# Mutations in a minibinder against a CinA C-terminal domain-containing protein

The target is a bacterial CinA C-terminal domain-containing protein.

Target sequence: MNSPIQKLSETIVKTLTLRRETISTAESITGGLIGGAITGIPGSSEVFLGGVISYSNQMKKDELGITAADIKKVGVVSEAIAVAMALAIKKRTKSTWAISSTGVAGPGSSDGVPAGTVWIGIAGPKIAQGIELSIAGKREIVRLGAVESALGAFERILTSSNSSKKK

Starting minibinder sequence: GMEVEVRVIRLRDGSFTVFVRVEKRSPSGEEVSIFEFVYPVEYEDLGDSRMVSEIMRSLREKFRARGLRVPDDLREMLERAMEEERRR

A model of the two together, with the target as the first chain:
């Protein structure tokens, strides 16, 4: 795990622990690496509930309720599907937060979507946000870049949501 | 409104990754679009004028394709972030 991913994961676990909040994941392109980054931090079992590696469309349907019709309508690499994945795993696990990922790591394109195209979904108590990534590089760079961008985006959203809250 | 942030991250193998994050709020402020453009860079190319120009060409294309206004100082932000990381 590279140092930036570790530092982001440490901050996320610490913040969630202090707030008594939880997180789950629904990962396609990242293959469990987001959950792996979070679980690599001591104490993460207090905040990480688990997740689904919905790498196939069948798994997206069976585990997350994302239908073939939904995928055909908007494409599996899309804002709508990323947000739907995050919302579904959040609901299924009853976590406070959820992160999802879908995209094309390469080599080559998939269904007309160029390699390096990734959508991250982030769901929380008052937010469902899609984030579009465009990552230059080989498959491994795309996958790890997606993990870092997902964790960075989540950390920013998490910190932002706490700054306005009162007891 | 639109905010742009440039980060350069050193990896374990001595290479680097450039992240350009864009956060754009709709005129009403109700919707937020978040984009991130990511470029791997080798140590030898960090801060190199030709590499910076290539990244800038790509960034301008990606910004315009998404209706994002290219900040006047984007190149300077990129160069500064690269120089700061190169010095570490």
């Amino acid at each position: 795990m590279n140092s930036p991913i570790q530092k982001l994961s440490e901050t996320i676990v610490k913040t969630l622990t202090l707030r008594r909040e939880t997180i789950s994941t629904a990962e396609s392109i990242t293959g469990g690496l987001i959950g792996g980054a979070i679980t690599g931090i001591p104490g993460s079992s207090e905040v990480f509930l688990g997740g689904v590696i919905s790498y196939s469309n069948q798994m997206k349907k069976d585990e997350l309720g994302i239908t073939a019709a939904d995928i055909k309508k908007v494409g599996v690499v899309s804002e709508a599907i990323a947000v739907a994945m995050a919302l579904a795993i959040k609901k299924r696990t009853k976590s406070t937060w959820a992160i999802s990922s879908t995209g094309v790591a390469g080599p080559g394109s998939s269904d007309g979507v160029p390699a390096g195209t990734v959508w991250i979904g982030i769901a929380g108590p008052k937010i469902a946000q899609g984030i579009e990534l465009s990552i230059a590089g080989k498959r491994e760079i795309v996958r790890l870049g997606a993990v870092e961008s997902a964790l960075g985006a989540f950390e920013r959203i998490l910190t932002s949501s706490n700054s306005s809250k009162k007891k | 409104g639109m905010e742009v942030e440039v980060r350069v991250i050193r990896l374990r193998d001595g290479s680097f990754t450039v992240f350009v994050r864009v956060e754009k709020r709709s005129p009403s402020g109700e919707e937020v679009s978040i984009f991130e453009f990511v470029y791997p860079v080798e140590y030898e190319d960090l801060g190199d004028s030709r590499m910076v120009s290539e990244i800038m060409r790509s960034l301008r294309e990606k910004f315009r394709a998404r209706g994002l206004r290219v900040p006047d100082d984007l190149r300077e932000m990129l160069e500064r972030a690269m120089e700061e990381e190169r010095r570490r």

All structures and binding outcomes here are predictions from modelled complexes, not measurements.

## K62->Y

Introduced into the starting design, the first baseline, K62->Y produces a large loss in predicted binding. K62, in the binder's first helix, lies against target S134 and hydrogen-bonds to it. The mutant cannot be placed confidently on the target, perhaps because a rigid ring cannot follow the path of the flexible lysine. K62 stays.

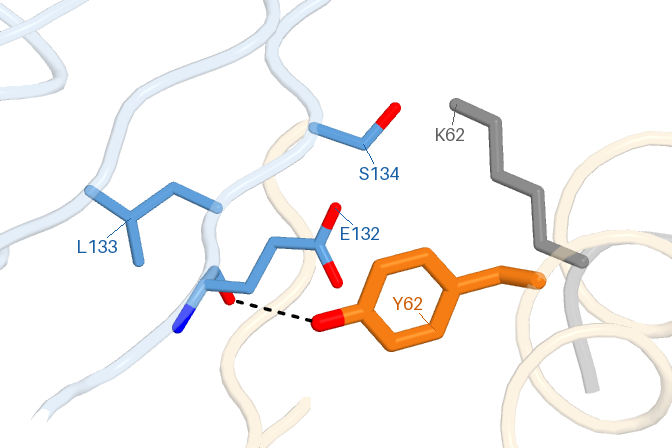
K62->Y near target E132, L133 and S134, with the old side chain gray, the new one orange and target residues blue. These views use one predicted model apiece and draw its polar contacts as dashes; only those that persist from model to model count as bonds in the text.

## V38->I

Modelled in complex with the target, the V38->I mutant is seemingly a stronger binder and becomes the baseline. In the binder's third strand, both residues form backbone hydrogen bonds with target S134 and A136 and rest against target I135. Isoleucine keeps the beta-branching that suits a strand, and its extra carbon may fill the space more completely.

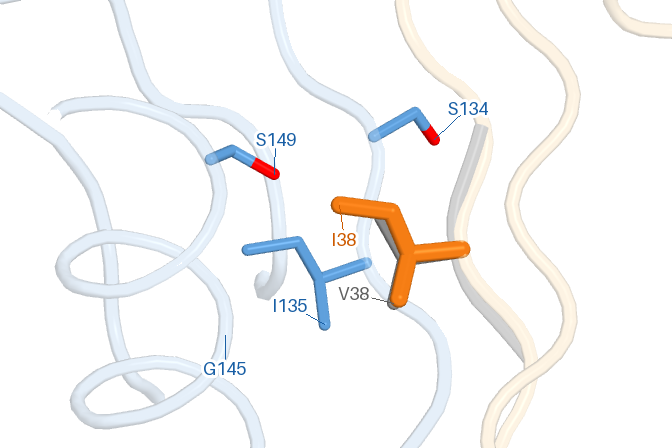
V38->I beside target S134, I135, G145 and S149.

## R66->H

Next to the baseline, the R66->H mutant is predicted to bind far worse. R66, in the binder's first helix, forms a salt bridge with target E132, whereas the mutant has no reliable bound arrangement. Histidine is shorter and mostly neutral, so it probably cannot sustain that pairing. Arginine is retained.

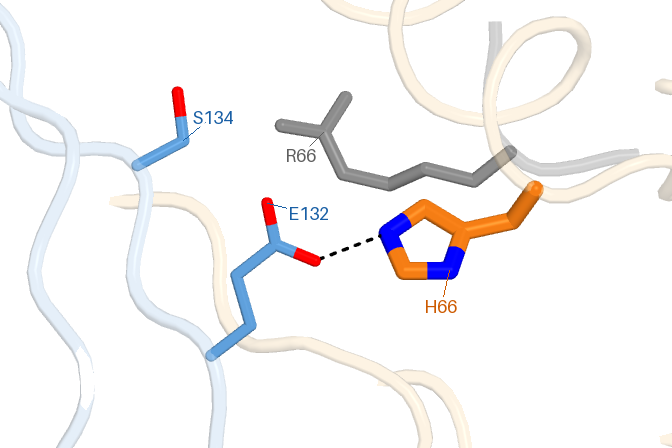
R66->H with target E132 and S134.

## I38->F

Against the target, the I38->F mutant performs far worse than the baseline in the predictions and is set aside. Phenylalanine preserves the backbone bonds and the contact with target I135, and also reaches target S149. Among other shifts, however, binder I9 and L11 both lose target P4. The ring may be too bulky for a site that suits isoleucine, displacing the binder's first strand.

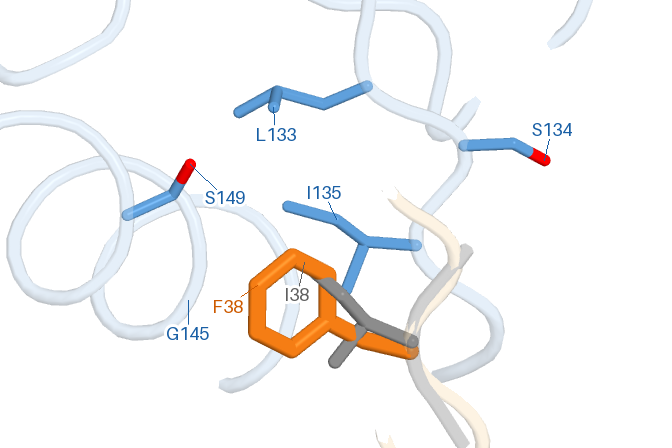
I38->F among target L133, S134, I135, G145 and S149.

## P40->I

In terms of predicted binding, P40->I is a large step backward. P40, in the binder's third strand, sits against target A136 and I141, but with isoleucine the binder's placement becomes uncertain. Proline's compact ring and restricted backbone may supply a shape that hydrophobicity alone cannot replace. The baseline keeps P40.

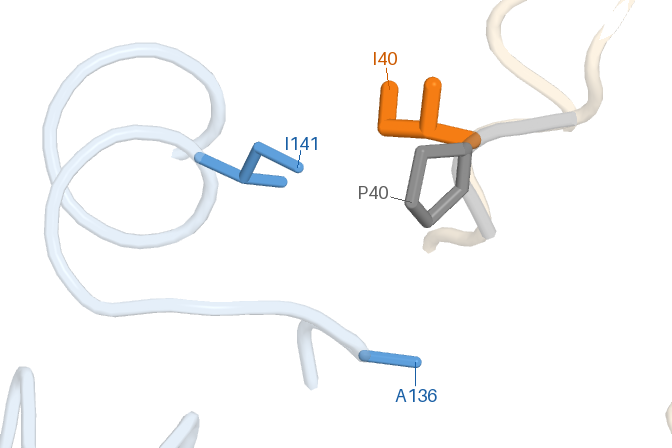
P40->I next to target A136 and I141.

## R12->V

Introduced into the baseline, R12->V produces essentially no change in predicted binding and is not adopted. R12, in a binder loop, only grazes target M1 and S3, while valine settles against both. Closer nonpolar contact with the target's N-terminus appears insufficient on its own.

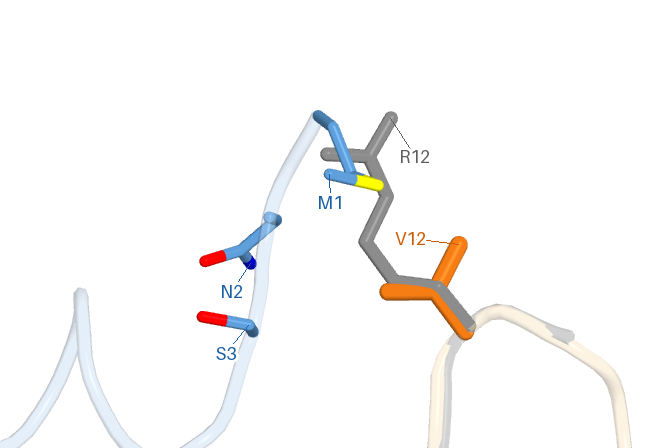
R12->V beside target M1, N2 and S3.

## E36->R

Modelled with the target, the E36->R mutant is seemingly a much weaker binder. E36, in the binder's third strand, pairs through its backbone with target E132 and S134 and also hydrogen-bonds to target S149. The mutant yields no dependable complex. A longer, positive side chain plausibly forfeits the bond to S149 and is repelled by nearby target R156. Glutamate remains.

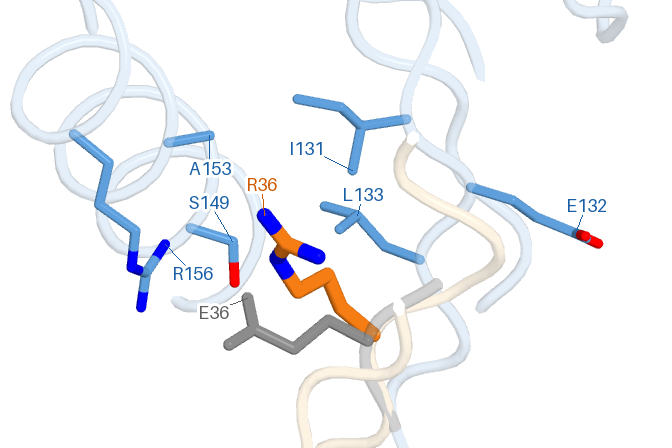
The E36->R mutant laid onto the earlier design's pose, near target E132, S149, A153 and R156.

## F37->L

Compared with the baseline, the F37->L mutant is expected to bind far worse and is dropped. F37, in the binder's third strand, lies against target S134, and leucine leaves the binding mode unresolved. The broad aromatic face may cover the target strand, or brace the binder's own, in a way that leucine cannot.

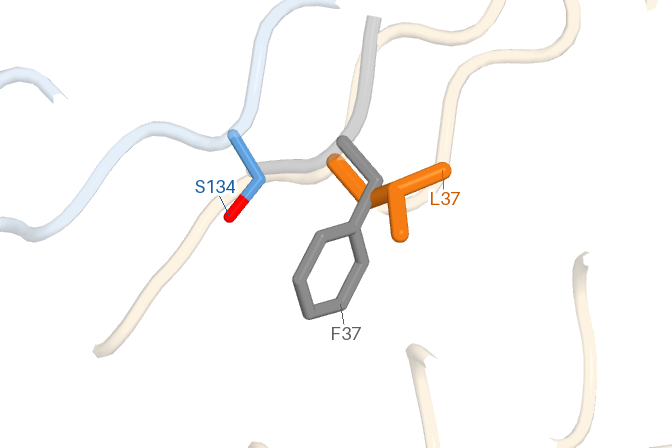
F37->L alongside target S134.

## R12->D

In the predictions, the R12->D mutant performs better than the baseline, and the mutation is carried forward with V38->I. Where arginine brushes target M1 and S3, aspartate makes firmer contact with S3. Since valine also makes closer contact but gains nothing, polarity is a likelier explanation. Target S3 lies at the start of a helix, where a short acidic side chain is often favorable.

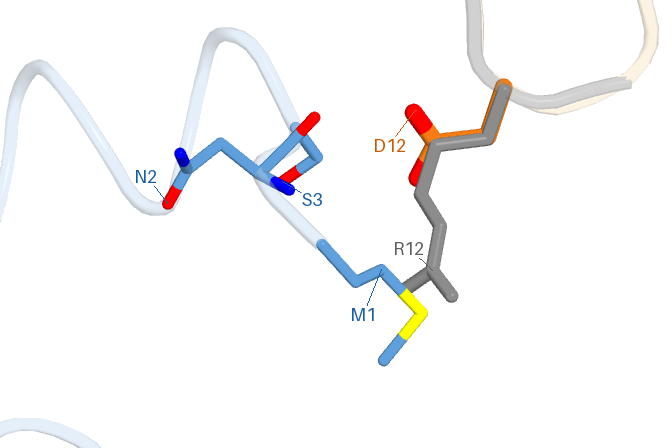
R12->D near target M1, N2 and S3.

## R66->N

For predicted binding, R66->N is a large step back from the baseline and is discarded. Asparagine scarcely reaches target E132, so the salt bridge disappears. Binder E5 also loses its bridge to target R156, and binder K62 its hydrogen bond to target S134. Together with the histidine mutant, this suggests that the position needs length and positive charge.

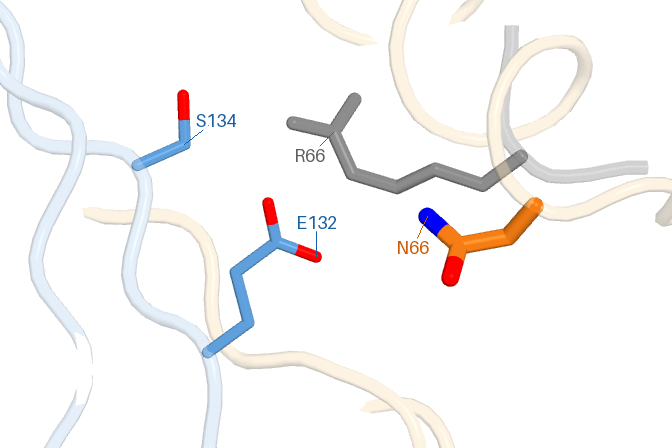
R66->N with target E132 and S134.

## R21->D

Placed in the baseline, R21->D produces a loss in computed binding and is not kept. R21, in the binder's second strand, leans on target R156 despite their shared charge. Aspartate forms a salt bridge there, and binder V32 and S33 gain contacts around target Q129. However, binder E5, I9 and F19 lose their respective contacts with target R156, P4 and E148. The new bridge may come at the cost of shifting the wider interface.

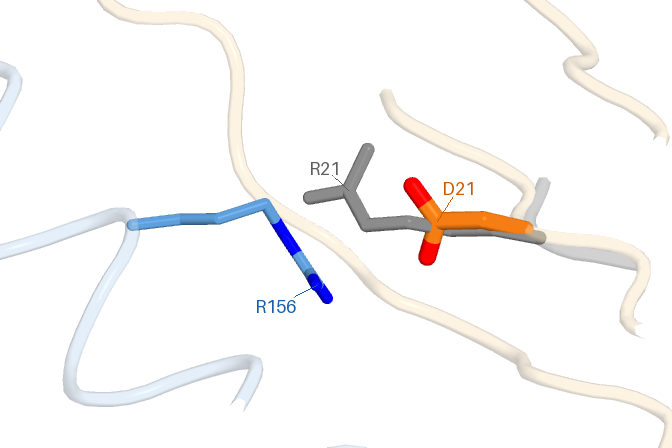
R21->D opposite target R156.

## R21->L

The modelled R21->L mutant appears to be a weaker binder than the baseline, so arginine stays. Leucine removes the like-charge pairing but makes only glancing contact with target R156, while binder E36 gains contact with target L133. As with aspartate, relieving the repulsion apparently does not repay the loss of arginine's packing.

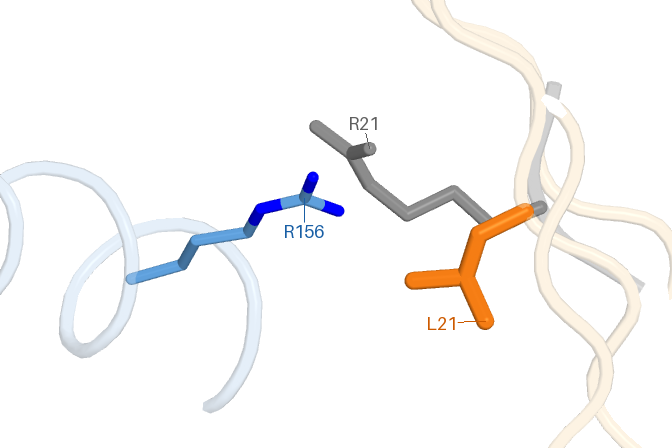
R21->L facing target R156.

## F35->H

Next to the baseline, the F35->H mutant is predicted to bind about equally well. F35, in the binder's third strand, rests on target E132, and histidine exchanges that packing for a hydrogen bond to the same residue. The two interactions seem to be of similar value, and the baseline is unchanged.

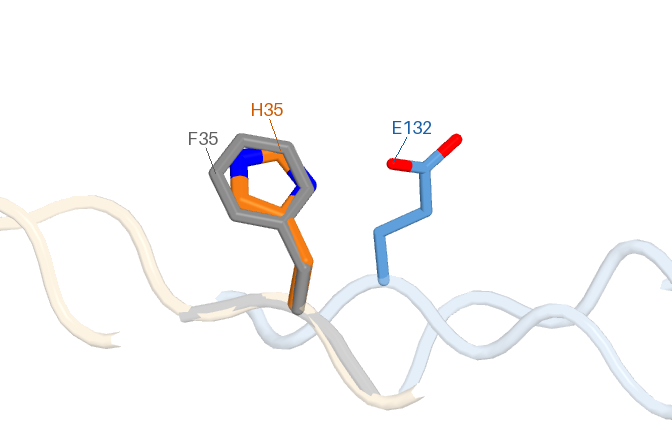
F35->H beside target E132.

## T17->L

Against the target, the T17->L mutant is computed to perform better and becomes the baseline. T17, in the binder's second strand, has no consistent target contact, and leucine only lightly touches target I141 and G145. Further changes appear in the first strand: binder R7 gains a salt bridge with target E148, binder I9 meets the same glutamate, and binder L11 meets target N2. The larger nonpolar side chain may act indirectly, adjusting how the sheet sits on the target helix.

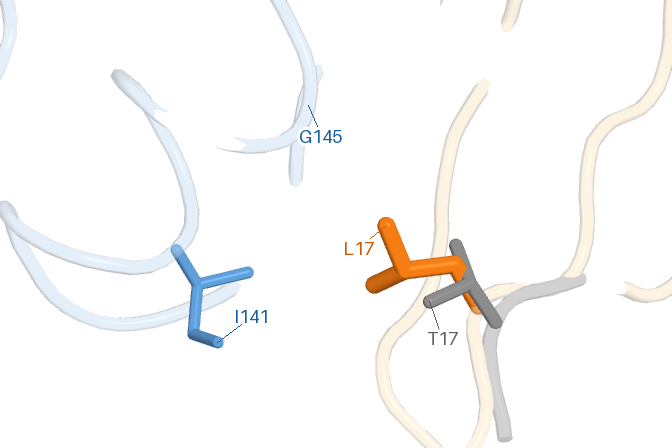
T17->L near target I141 and G145.

## R21->Y

In terms of predicted binding, R21->Y is neither a gain nor a loss, and it is not adopted. Tyrosine maintains packing against target R156 without a positive charge, although binder R7 now brings its own close to that residue. Across the mutants at this position, a side chain large enough to lie against R156 seems to matter more than charge.

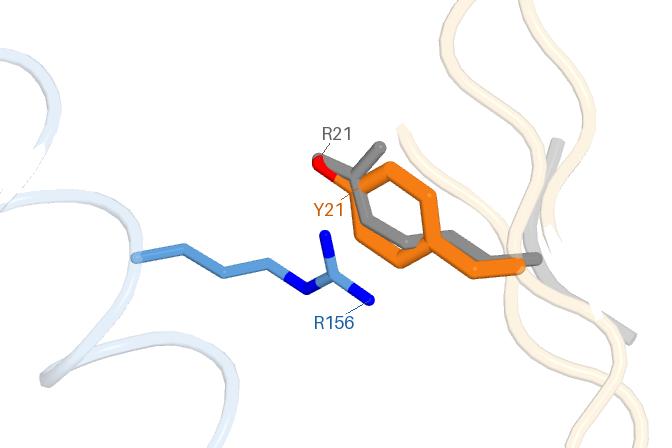
R21->Y next to target R156.

## F35->Y

Introduced into the baseline, F35->Y produces no net change in predicted binding, and phenylalanine stays. Both rings lie against target E132, so the added hydroxyl appears to contribute little. With the histidine result, this suggests that several aromatic side chains serve here.

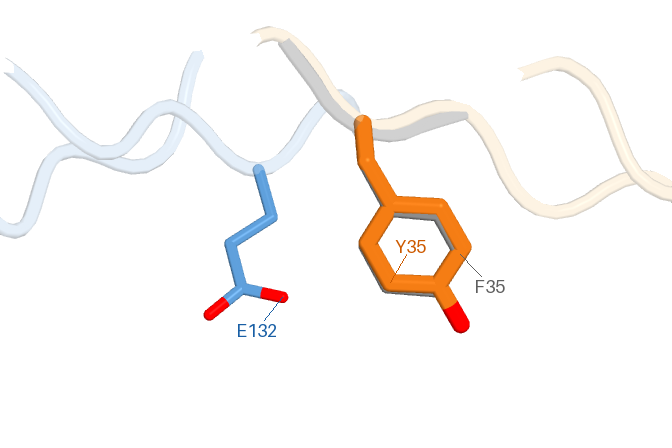
F35->Y alongside target E132.

## L11->F

Modelled in the complex, the L11->F mutant is seemingly no different from the baseline as a binder, and leucine is kept. L11, in the binder's first strand, contacts target N2 and L144, and phenylalanine extends this to target P4 and E148. The contacts do not explain why the wider coverage brings no gain.

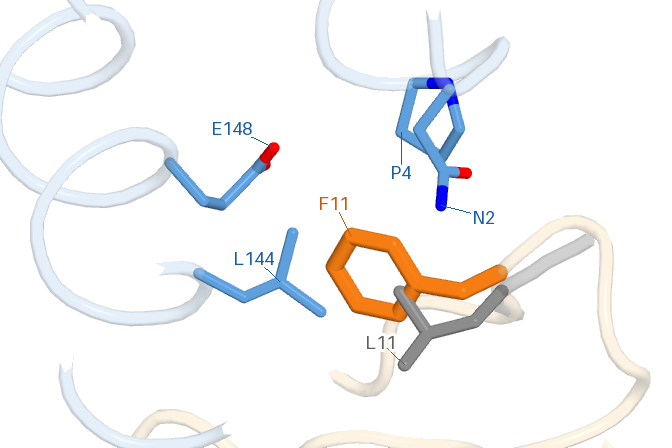
L11->F among target N2, P4, L144 and E148.

## R12->D + T17->L + V38->I

The highest-ranked design combines R12->D + T17->L + V38->I and is predicted to bind far better than the starting design, with a confidently modelled interface.

Final sequence: GMEVEVRVIRLDDGSFLVFVRVEKRSPSGEEVSIFEFIYPVEYEDLGDSRMVSEIMRSLREKFRARGLRVPDDLREMLERAMEEERRR

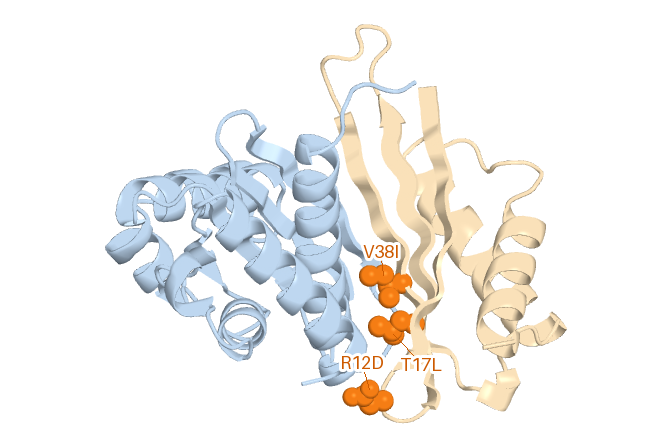
The final complex, with the target pale blue, the binder pale orange and the side chains from R12->D + T17->L + V38->I as orange spheres.

The predictions favor a binder whose third strand pairs with the target backbone from E132 to A136, through binder I34, E36 and I38. Along this strand they prefer glutamate at 36 to hydrogen-bond with target S149, phenylalanine at 37, a medium-sized branched hydrophobe at 38 and proline at 40. Long, positive side chains from the binder's first helix support the pairing, with K62 reaching target S134 and R66 reaching target E132.

Around this core, the models favor aspartate at binder position 12, which hydrogen-bonds to target S3 in the final complex, and leucine at 17, near target I141 and G145. Binder position 21 accepts arginine or tyrosine against target R156, position 35 accepts each aromatic residue tried, and position 11 takes leucine or phenylalanine.

The predictions disfavor short, neutral residues at binder position 66, tyrosine at 62, charge reversal at 36, leucine at 37, a bulky ring at 38, isoleucine at 40, and aspartate or leucine at 21. They also caution against judging a mutation by its local contacts alone, since a new salt bridge or wider packing can come with losses elsewhere in the interface.